Researcher: The target is an N-acetyltransferase from Bacillaceae, and the binder is a 70-residue minibinder.
Target sequence: MSIHIQLLTKDSMNQKIGNEILELWNENVKETADCELEKSDREAILNQLEQYLQSQYGAIYIATNENHQIIGFGLASIKKELMYDTIYGQIDEIYVLPAYRRQKIAKRLVDELVNWFNEKHDTSVVNVYVDLENDLALEFWEGVGLEREFFMLSNN
Starting binder sequence: SIELSPRMKQLLYSLRIVLRNPFEDEVNYDSISTEQLEELLAFFEKHPKYAPARALYKETEDVLAKMKAQ

The predicted pose of the binder on its target:
């Protein structure tokens, strides 16, 4: 099975690709939030995708199968660390359809995003936010080489 | 634990979309209304032991205030 991973640009993006990403996004929402995207949510997400494409600090990578169908994607942004006035890469989203999991596709998406941080912004610092109780995501990120840095604590 | 209604699950996700503004230059509030934010705040006030209610209250208040100041 041949899976191709590529950077989306403003020139390569179109309505078909946007709608395919929205359908994968909706599958992720069903899995993680037990709801579905409404029309206004879909419009907001498309607008955010366009912001990623228009910004030199944003990247969208897609994974496609042999039939050119999108089966996974990754979103990343460059952030500024206010306390130390430095930059870092943040992976905002990684998603792969269930039927394509356990084939290292998510790791390949992460590798492309990390390379993008390095090549475009000369940073090797990578952050992600993972819910504390999401053991599977924590195992994935630690397996990729990230370490837990801090916990958000609350007295509530 | 608290059981979320389908509507509240939807509202919480819509809030997350607004709060995830990836570049912070311009926040697009088109996906959520002041009425929806008020509904979220009322829900958070009724459920103070629900961890997301504590975590999101201030940010939800701030978004509502910004939308009303337009």
């Amino acid at each position: 099975m041949s899976i191709h991973i590529q950077l989306l640009t403003k020139d390569s993006m179109n309505q078909k690709i946007g709608n395919e990403i929205l359908e994968l996004w909706n599958e992720n929402v069903k899995e993680t939030a037990d709801c579905e995207l409404e029309k206004s949510d879909r419009e907001a997400i498309l607008n955010q995708l366009e912001q990623y494409l228009q910004s030199q600090y944003g990247a969208i990578y897609i994974a496609t199968n042999e039939n050119h169908q999108i089966i996974g994607f990754g979103l990343a942004s460059i952030k500024k660390e206010l306390m130390y006035d430095t930059i870092y890469g943040q992976i905002d989203e990684i998603y792969v359809l269930p039927a394509y999991r356990r084939q290292k596709i998510a790791k390949r998406l992460v590798d492309e995003l990390v390379n993008w941080f390095n090549e475009k912004h000369d940073t090797s610092v990578v952050n992600v936010y993972v819910d504390l109780e999401n053991d599977l995501a924590l195992e994935f990120w630690e397996g990729v080489g990230l370490e837990r840095e801090f916990f958000m604590l609350s007295n509530n | 634990s608290i059981e979320l209604s389908p509507r509240m699950k939807q509202l919480l996700y819509s809030l997350r979309i607004v709060l995830r503004n990836p570049f912070e230059d311009e926040v697009n509030y088109d996906s959520i209304s002041t009425e929806q934010l008020e509904e979220l705040l009322a829900f958070f006030e009724k459920h103070p032991k629900y961890a997301p209610a504590r975590a999101l209250y201030k940010e939800t208040e701030d978004v509502l205030a910004k939308m009303k100041a337009q």

Modeller: The structures here are computed, and every shift in binding is a prediction, not a measurement.

Researcher: The first step is F23E, a single mutation in the loop after the binder's helix 1. Does binding survive it intact?

Modeller: No, it is predicted to weaken severely. In the starting design, the binder's F23 packs on the target's Q51, Y52, S55, Y57, G58 and S77. With E23, the model no longer places the binder with any confidence. A likely reason is that a charged side chain can't replace a large nonpolar ring among those residues. The starting design stays the current lead.

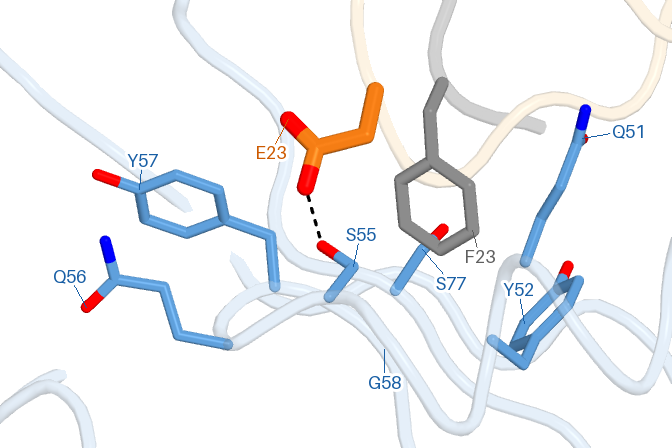
Close-up of F23E, with the old side chain in gray, the new one in orange and the target's residues, including Q51, Y52, Y57 and S77, in blue. Here and below, any dashes link polar atoms that lie close in one sampled model; the description keeps to bonds found in a majority of the models.

Researcher: Next is Y13Q + I17K, both on the binder's helix 1. Is binding to the target lower or higher?

Modeller: Much lower, by prediction. In the lead, the binder's Y13 hydrogen-bonds to the target's W25 and packs on V29, C35 and L37. One turn along, I17 packs on the target's D41 and I45, while its backbone hydrogen-bonds to Q48. No reliable pose remains for the double mutant. Both mutations replace a largely nonpolar surface with a more polar one, which probably costs packing, but the pair can't tell us which does more harm. The lead is unchanged.

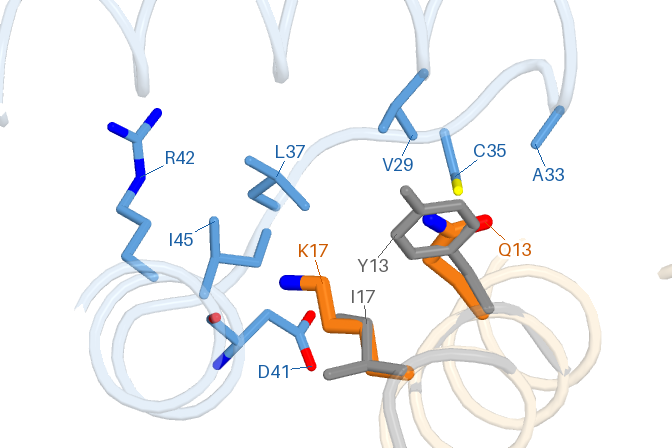
Close-up of Y13Q + I17K, laid onto the earlier design's pose, with target residues including V29, C35, L37, D41 and I45.

Researcher: The following step is F23R + D30H, two loop positions. How does it rate as a modification?

Modeller: Harmful, most likely, and by a wide margin. The binder's F23 has the same broad packing as before, whereas D30 only grazes the target's S40. The model loses its confident placement again. Arginine is long but charged, so it is probably a poor stand-in for the phenylalanine ring. Still, D30H comes along with it, and this step alone can't divide the blame. The lead stays.

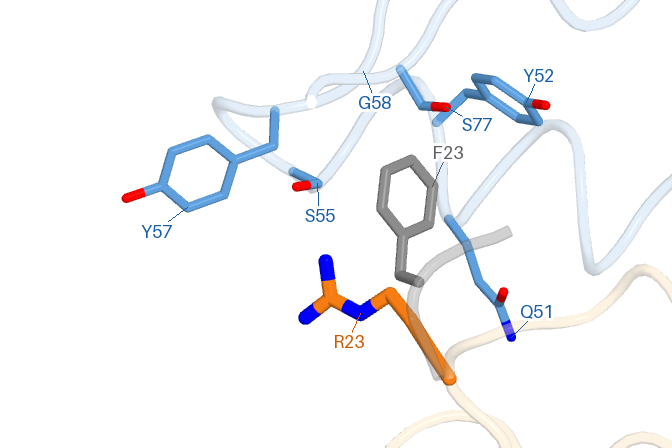
Close-up of F23R, laid onto the earlier design's pose, with the target's Q51, Y52, S55, Y57, G58 and S77.

Researcher: Now E24R, right beside F23 in the same loop. Is complex formation favoured or disfavoured?

Modeller: Favoured, according to the prediction, and E24R becomes the current lead. Neither E24 nor R24 holds a steady contact with the target, so the change shows up in the neighbours. The binder's N21 now packs on the target's Q48 and hydrogen-bonds to Q51, and P22 packs on S77. In exchange, Y13 loses its packing on C35, R20 its salt bridge with E93, and P22 its backbone hydrogen bond to K79. The contacts don't settle why the balance is positive. One possibility is that removing a negative charge helps near a target surface with several acidic residues.

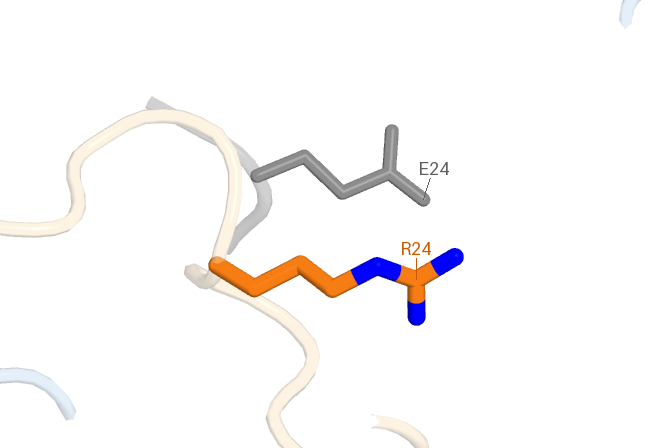
Close-up of E24R, with no target residue close enough to be drawn.

Researcher: On that lead, the next step is R20I + P22L, at the end of helix 1 and the start of the loop. Does binding survive?

Modeller: No, it is predicted to weaken drastically. In the lead, the binder's R20 forms a salt bridge with the target's D131, and P22 packs on Y52 and S77. The double mutant has no dependable pose. Isoleucine can't form a salt bridge, so losing the positive charge may matter. Leucine is still nonpolar, so polarity doesn't explain any harm from P22L. The two effects remain unseparated, and the lead holds.

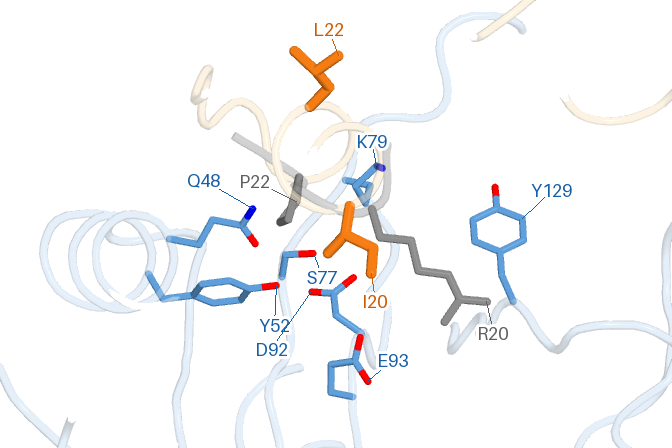
Close-up of R20I + P22L, laid onto the earlier design's pose, with target residues including Y52, S77, D92, E93 and Y129.

Researcher: Then Q36K, on the binder's helix 2. Is binding lower or higher?

Modeller: Neither; it is predicted to be essentially the same. The binder's Q36 has no lasting contact in the lead, while K36 gains a salt bridge with the target's E38 and a hydrogen bond to S40. Opposite charges explain the new salt bridge. Elsewhere, though, the binder's Q10 loses its hydrogen bond to D41, which may offset the gain. The mutation isn't carried forward.

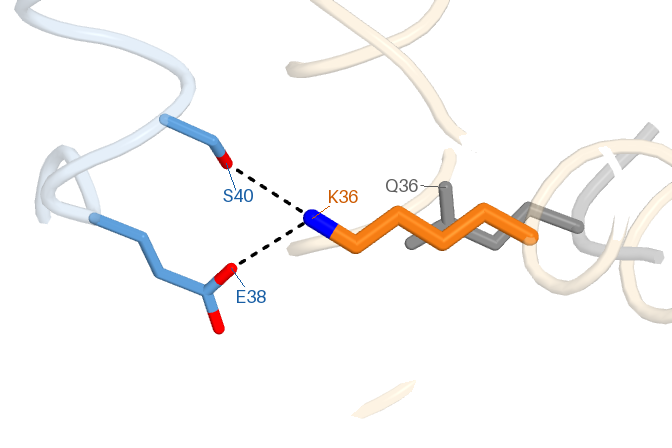
Close-up of Q36K, with the target's E38 and S40.

Researcher: D30N comes next, in the loop before helix 2. How does it rate?

Modeller: Neutral, most likely. Neither the aspartate nor the asparagine keeps a steady contact with the target, and no other contact changes. Removing this negative charge appears to matter little here. The lead stays as it is.

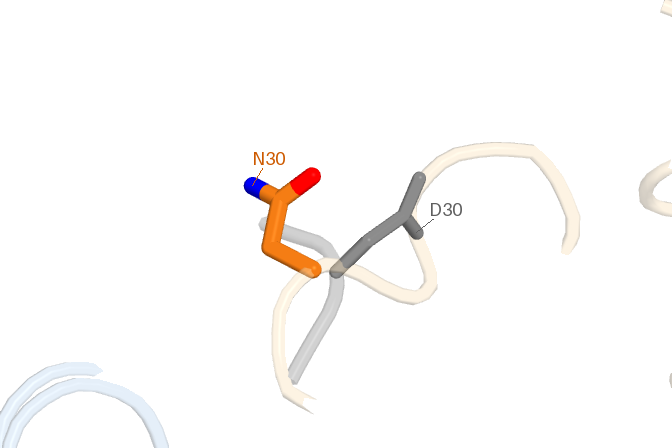
Close-up of D30N, with no target residue close enough to be drawn.

Researcher: The next step is Q10E + Y29L, one mutation on helix 1 and one in the loop. Is the complex favoured or disfavoured?

Modeller: Disfavoured, by prediction, though the complex is still modelled. In the lead, the binder's Q10 packs on the target's E38 and hydrogen-bonds to D41. E10 instead puts a negative charge close to E38, so repulsion is a plausible cost. Y29 has no steady contact before or after its change to leucine, but its share can't be excluded. The lead is kept.

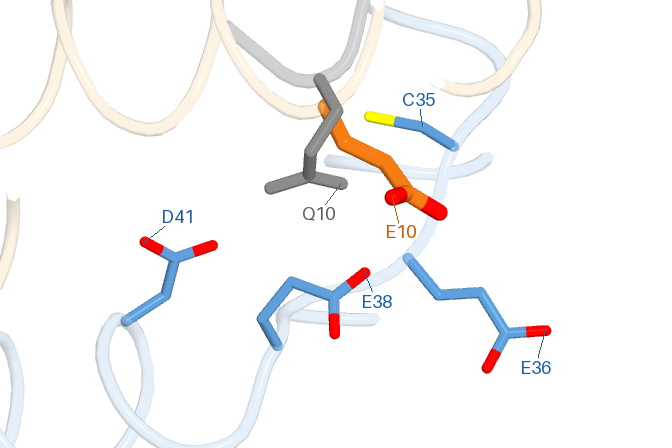
Close-up of Q10E, with the target's C35, E36, E38 and D41.

Researcher: H47Y now, in the loop between helices 2 and 3. Does binding survive intact?

Modeller: Yes, intact, with no meaningful change predicted. Neither histidine nor tyrosine holds a contact with the target, and the rest of the interface reads the same. At a position away from the target, even a new aromatic ring seems to add nothing. The mutation isn't adopted.

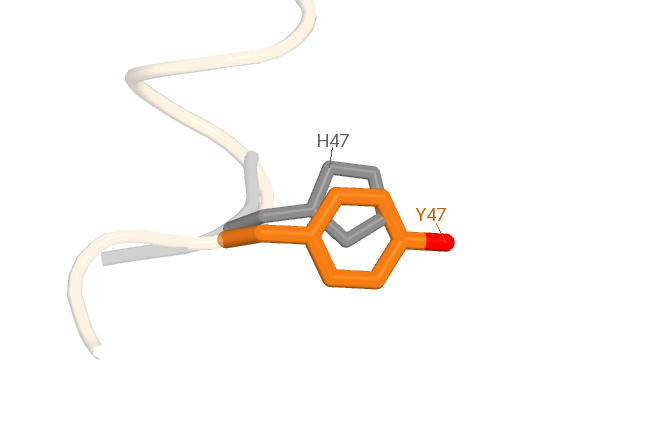
Close-up of H47Y, with no target residue close enough to be drawn.

Researcher: Next is L41F + A53S, on helix 2 and in the loop before helix 3. Is binding lower or higher?

Modeller: Higher, by prediction, and the pair becomes the current lead on top of E24R. Neither position touches the target steadily, before or after. Elsewhere, the binder's Y13 regains its packing on the target's C35, and E26 packs on Q51 and hydrogen-bonds to it through its backbone. R16 loses a salt bridge with E93. The effect looks indirect, and nothing shows which of the two mutations brings it about.

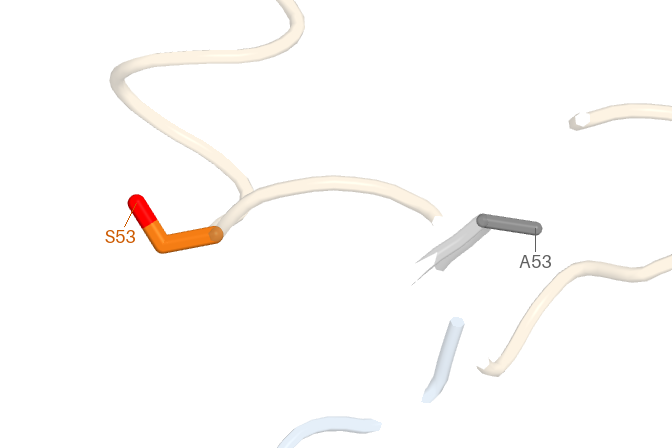
Close-up of A53S, with the old binder laid onto the new pose and no target residue close enough to be drawn.

Researcher: Against that lead, R16Y + F23H pairs a helix 1 position with the loop phenylalanine. How does it rate?

Modeller: Harmful, most likely, and strongly so. The binder's R16 makes only marginal contact with the target's D131, whereas F23 packs on Q51, Y52, S55, Y57 and G58. The double mutant isn't placed reliably. Histidine keeps an aromatic ring, but a smaller and more polar one, which may not suit this site. R16Y could contribute too. The lead stands.

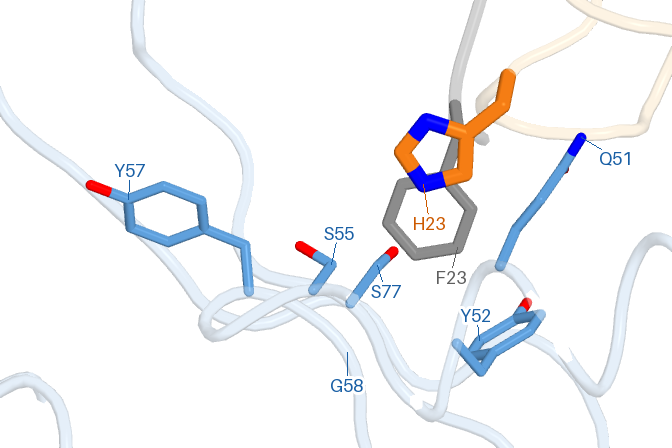
Close-up of F23H, laid onto the earlier design's pose, with target residues including Q51, Y52, Y57 and S77.

Researcher: S14D + F23A follows, again one mutation on helix 1 and one in the loop. Is complex formation favoured or disfavoured?

Modeller: Strongly disfavoured, in the model's estimate. The binder's S14 hydrogen-bonds to the target's D41 in the lead, and F23 has its usual packing. No trustworthy pose is left afterwards. There are two plausible costs: S14D sets a negative charge facing an acidic residue, and F23A removes most of a large side chain. The step can't weigh one against the other, and the lead is unchanged.

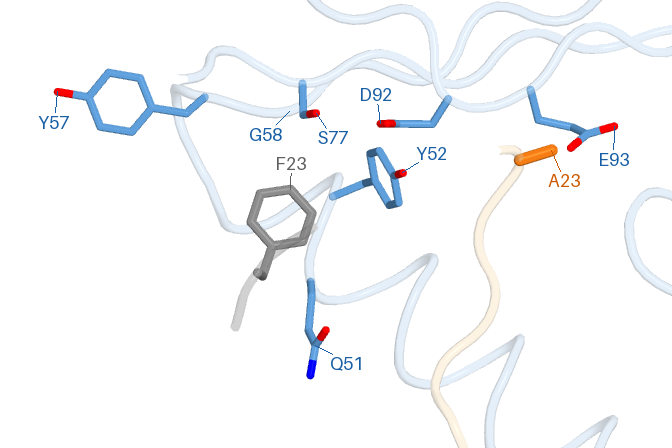
Close-up of F23A, laid onto the earlier design's pose, with target residues including Q51, Y52, Y57, G58 and S77.

Researcher: What about F23Y + P52A, the second mutation being in the loop before helix 3? Does binding survive?

Modeller: No, a large loss is predicted. Tyrosine is the closest relative of phenylalanine tried at this position, adding only a polar hydroxyl. The binder's P52 makes a backbone hydrogen bond to the target's N156 in the lead. With both changed, confidence in the pose disappears. The added hydroxyl may be unwelcome in F23's surroundings, but P52A could be just as responsible. The lead remains.

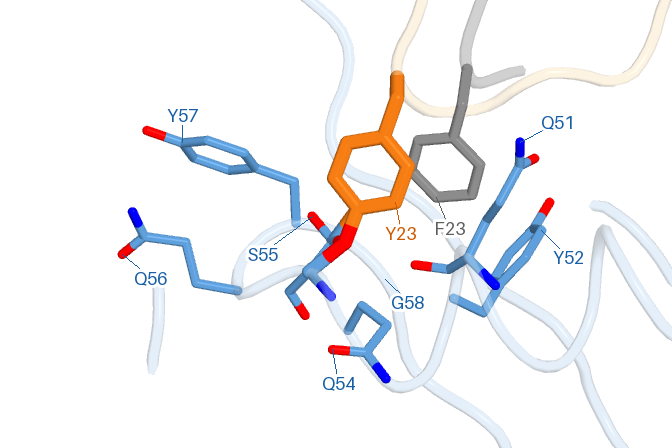
Close-up of F23Y, with target residues including Q51, Y52, S55, Y57 and G58.

Researcher: Back to helix 2 with Q36E. Is binding lower or higher?

Modeller: Lower, by prediction, though not a collapse. Neither Q36 nor E36 contacts the target steadily. Around it, the binder's Y13 loses its packing on the target's C35, and E26 loses both its packing on Q51 and its backbone hydrogen bond there. R16 gains a salt bridge with E93, and F23 a backbone hydrogen bond to Q51, without making up the difference. K36 could pair with the target's E38, so a negative charge here may be mildly repelled. The lead is kept.

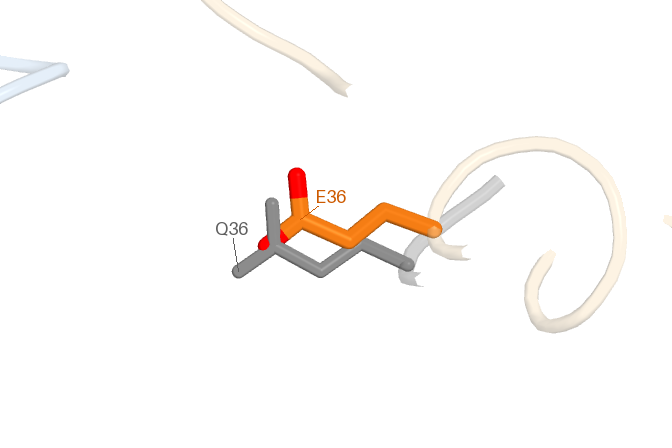
Close-up of Q36E, with no target residue close enough to be drawn.

Researcher: S31W is next, in the loop just before helix 2. How does it rate?

Modeller: Harmful, most likely, by a large margin. In the lead, the binder's S31 packs on the target's S40 and hydrogen-bonds to it through its backbone. W31 scarcely reaches S40, and E26 also loses its contacts with Q51. Tryptophan is probably too bulky for this close approach. The lead stays.

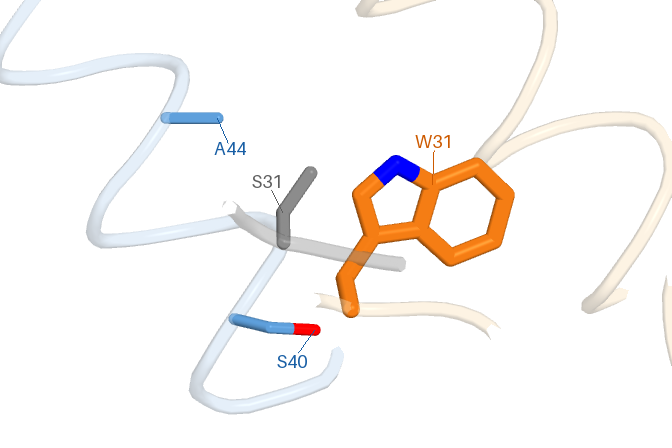
Close-up of S31W, with the target's S40 and A44.

Researcher: Then D62R, on helix 3. Is the complex favoured or disfavoured?

Modeller: Disfavoured, by prediction, to a moderate degree. Neither residue touches the target steadily, and no other contact shifts, so the contacts offer no explanation. The mutation is dropped.

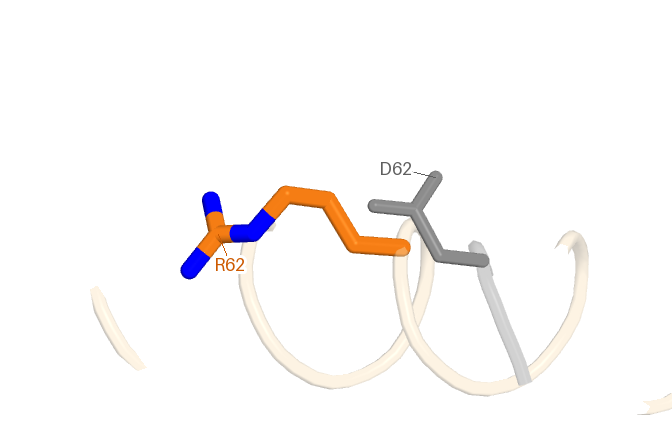
Close-up of D62R, with no target residue close enough to be drawn.

Researcher: And P22E, alone this time, at the start of the loop after helix 1. Does binding survive intact?

Modeller: No, it is predicted to weaken severely. The binder's P22 packs on the target's Y52 and S77, and with E22 no firm pose remains. Swapping a compact nonpolar residue for a charged one probably forfeits that packing. The lead is unchanged.

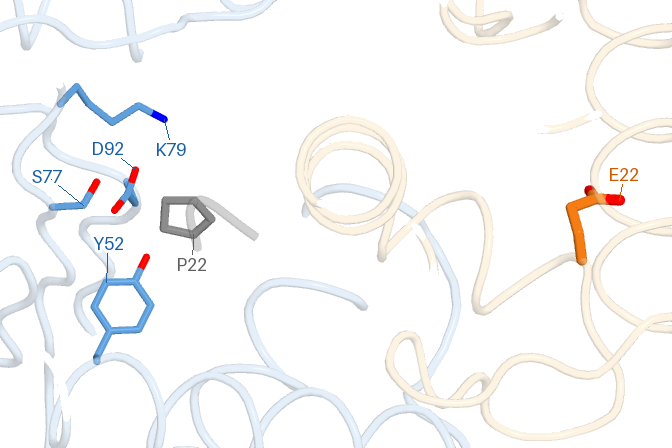
Close-up of P22E, laid onto the earlier design's pose, with the target's Y52, S77, K79 and D92.

Researcher: Which design is best overall?

Modeller: The one carrying E24R + L41F + A53S, predicted to bind far better than the starting design, with a confidently modelled interface.
Final binder sequence: SIELSPRMKQLLYSLRIVLRNPFRDEVNYDSISTEQLEELFAFFEKHPKYAPSRALYKETEDVLAKMKAQ

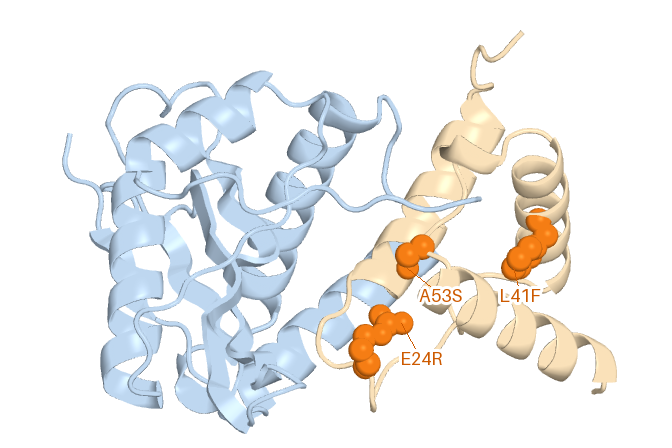
The whole final complex, with the target in pale blue, the binder in pale orange and the side chains that differ from the start as orange spheres.

Researcher: So what does this target want from a binder?

Modeller: The predictions favor a nonpolar core with polar contacts around it. At binder position 23, keep phenylalanine: glutamate fails on its own, and arginine, histidine, alanine and tyrosine all fail in pairs. At 22, keep proline; glutamate alone is very costly, and leucine fails alongside R20I. Y13 and I17 supply packing on helix 1, though they are only tested together.

Researcher: And around that core?

Modeller: The target's D34, E38 and D41 favor positive or neutral partners. K9 forms a salt bridge with D34, while Q10 and S14 hydrogen-bond to D41. Avoid adding negative charge here: Q10E and S14D both sit in losing pairs, and Q36E is worse alone. Keep S31 small. Away from the contacts, E24R helps and L41F + A53S helps as a pair, but D62R hurts, so distance from the target doesn't make a position safe to change.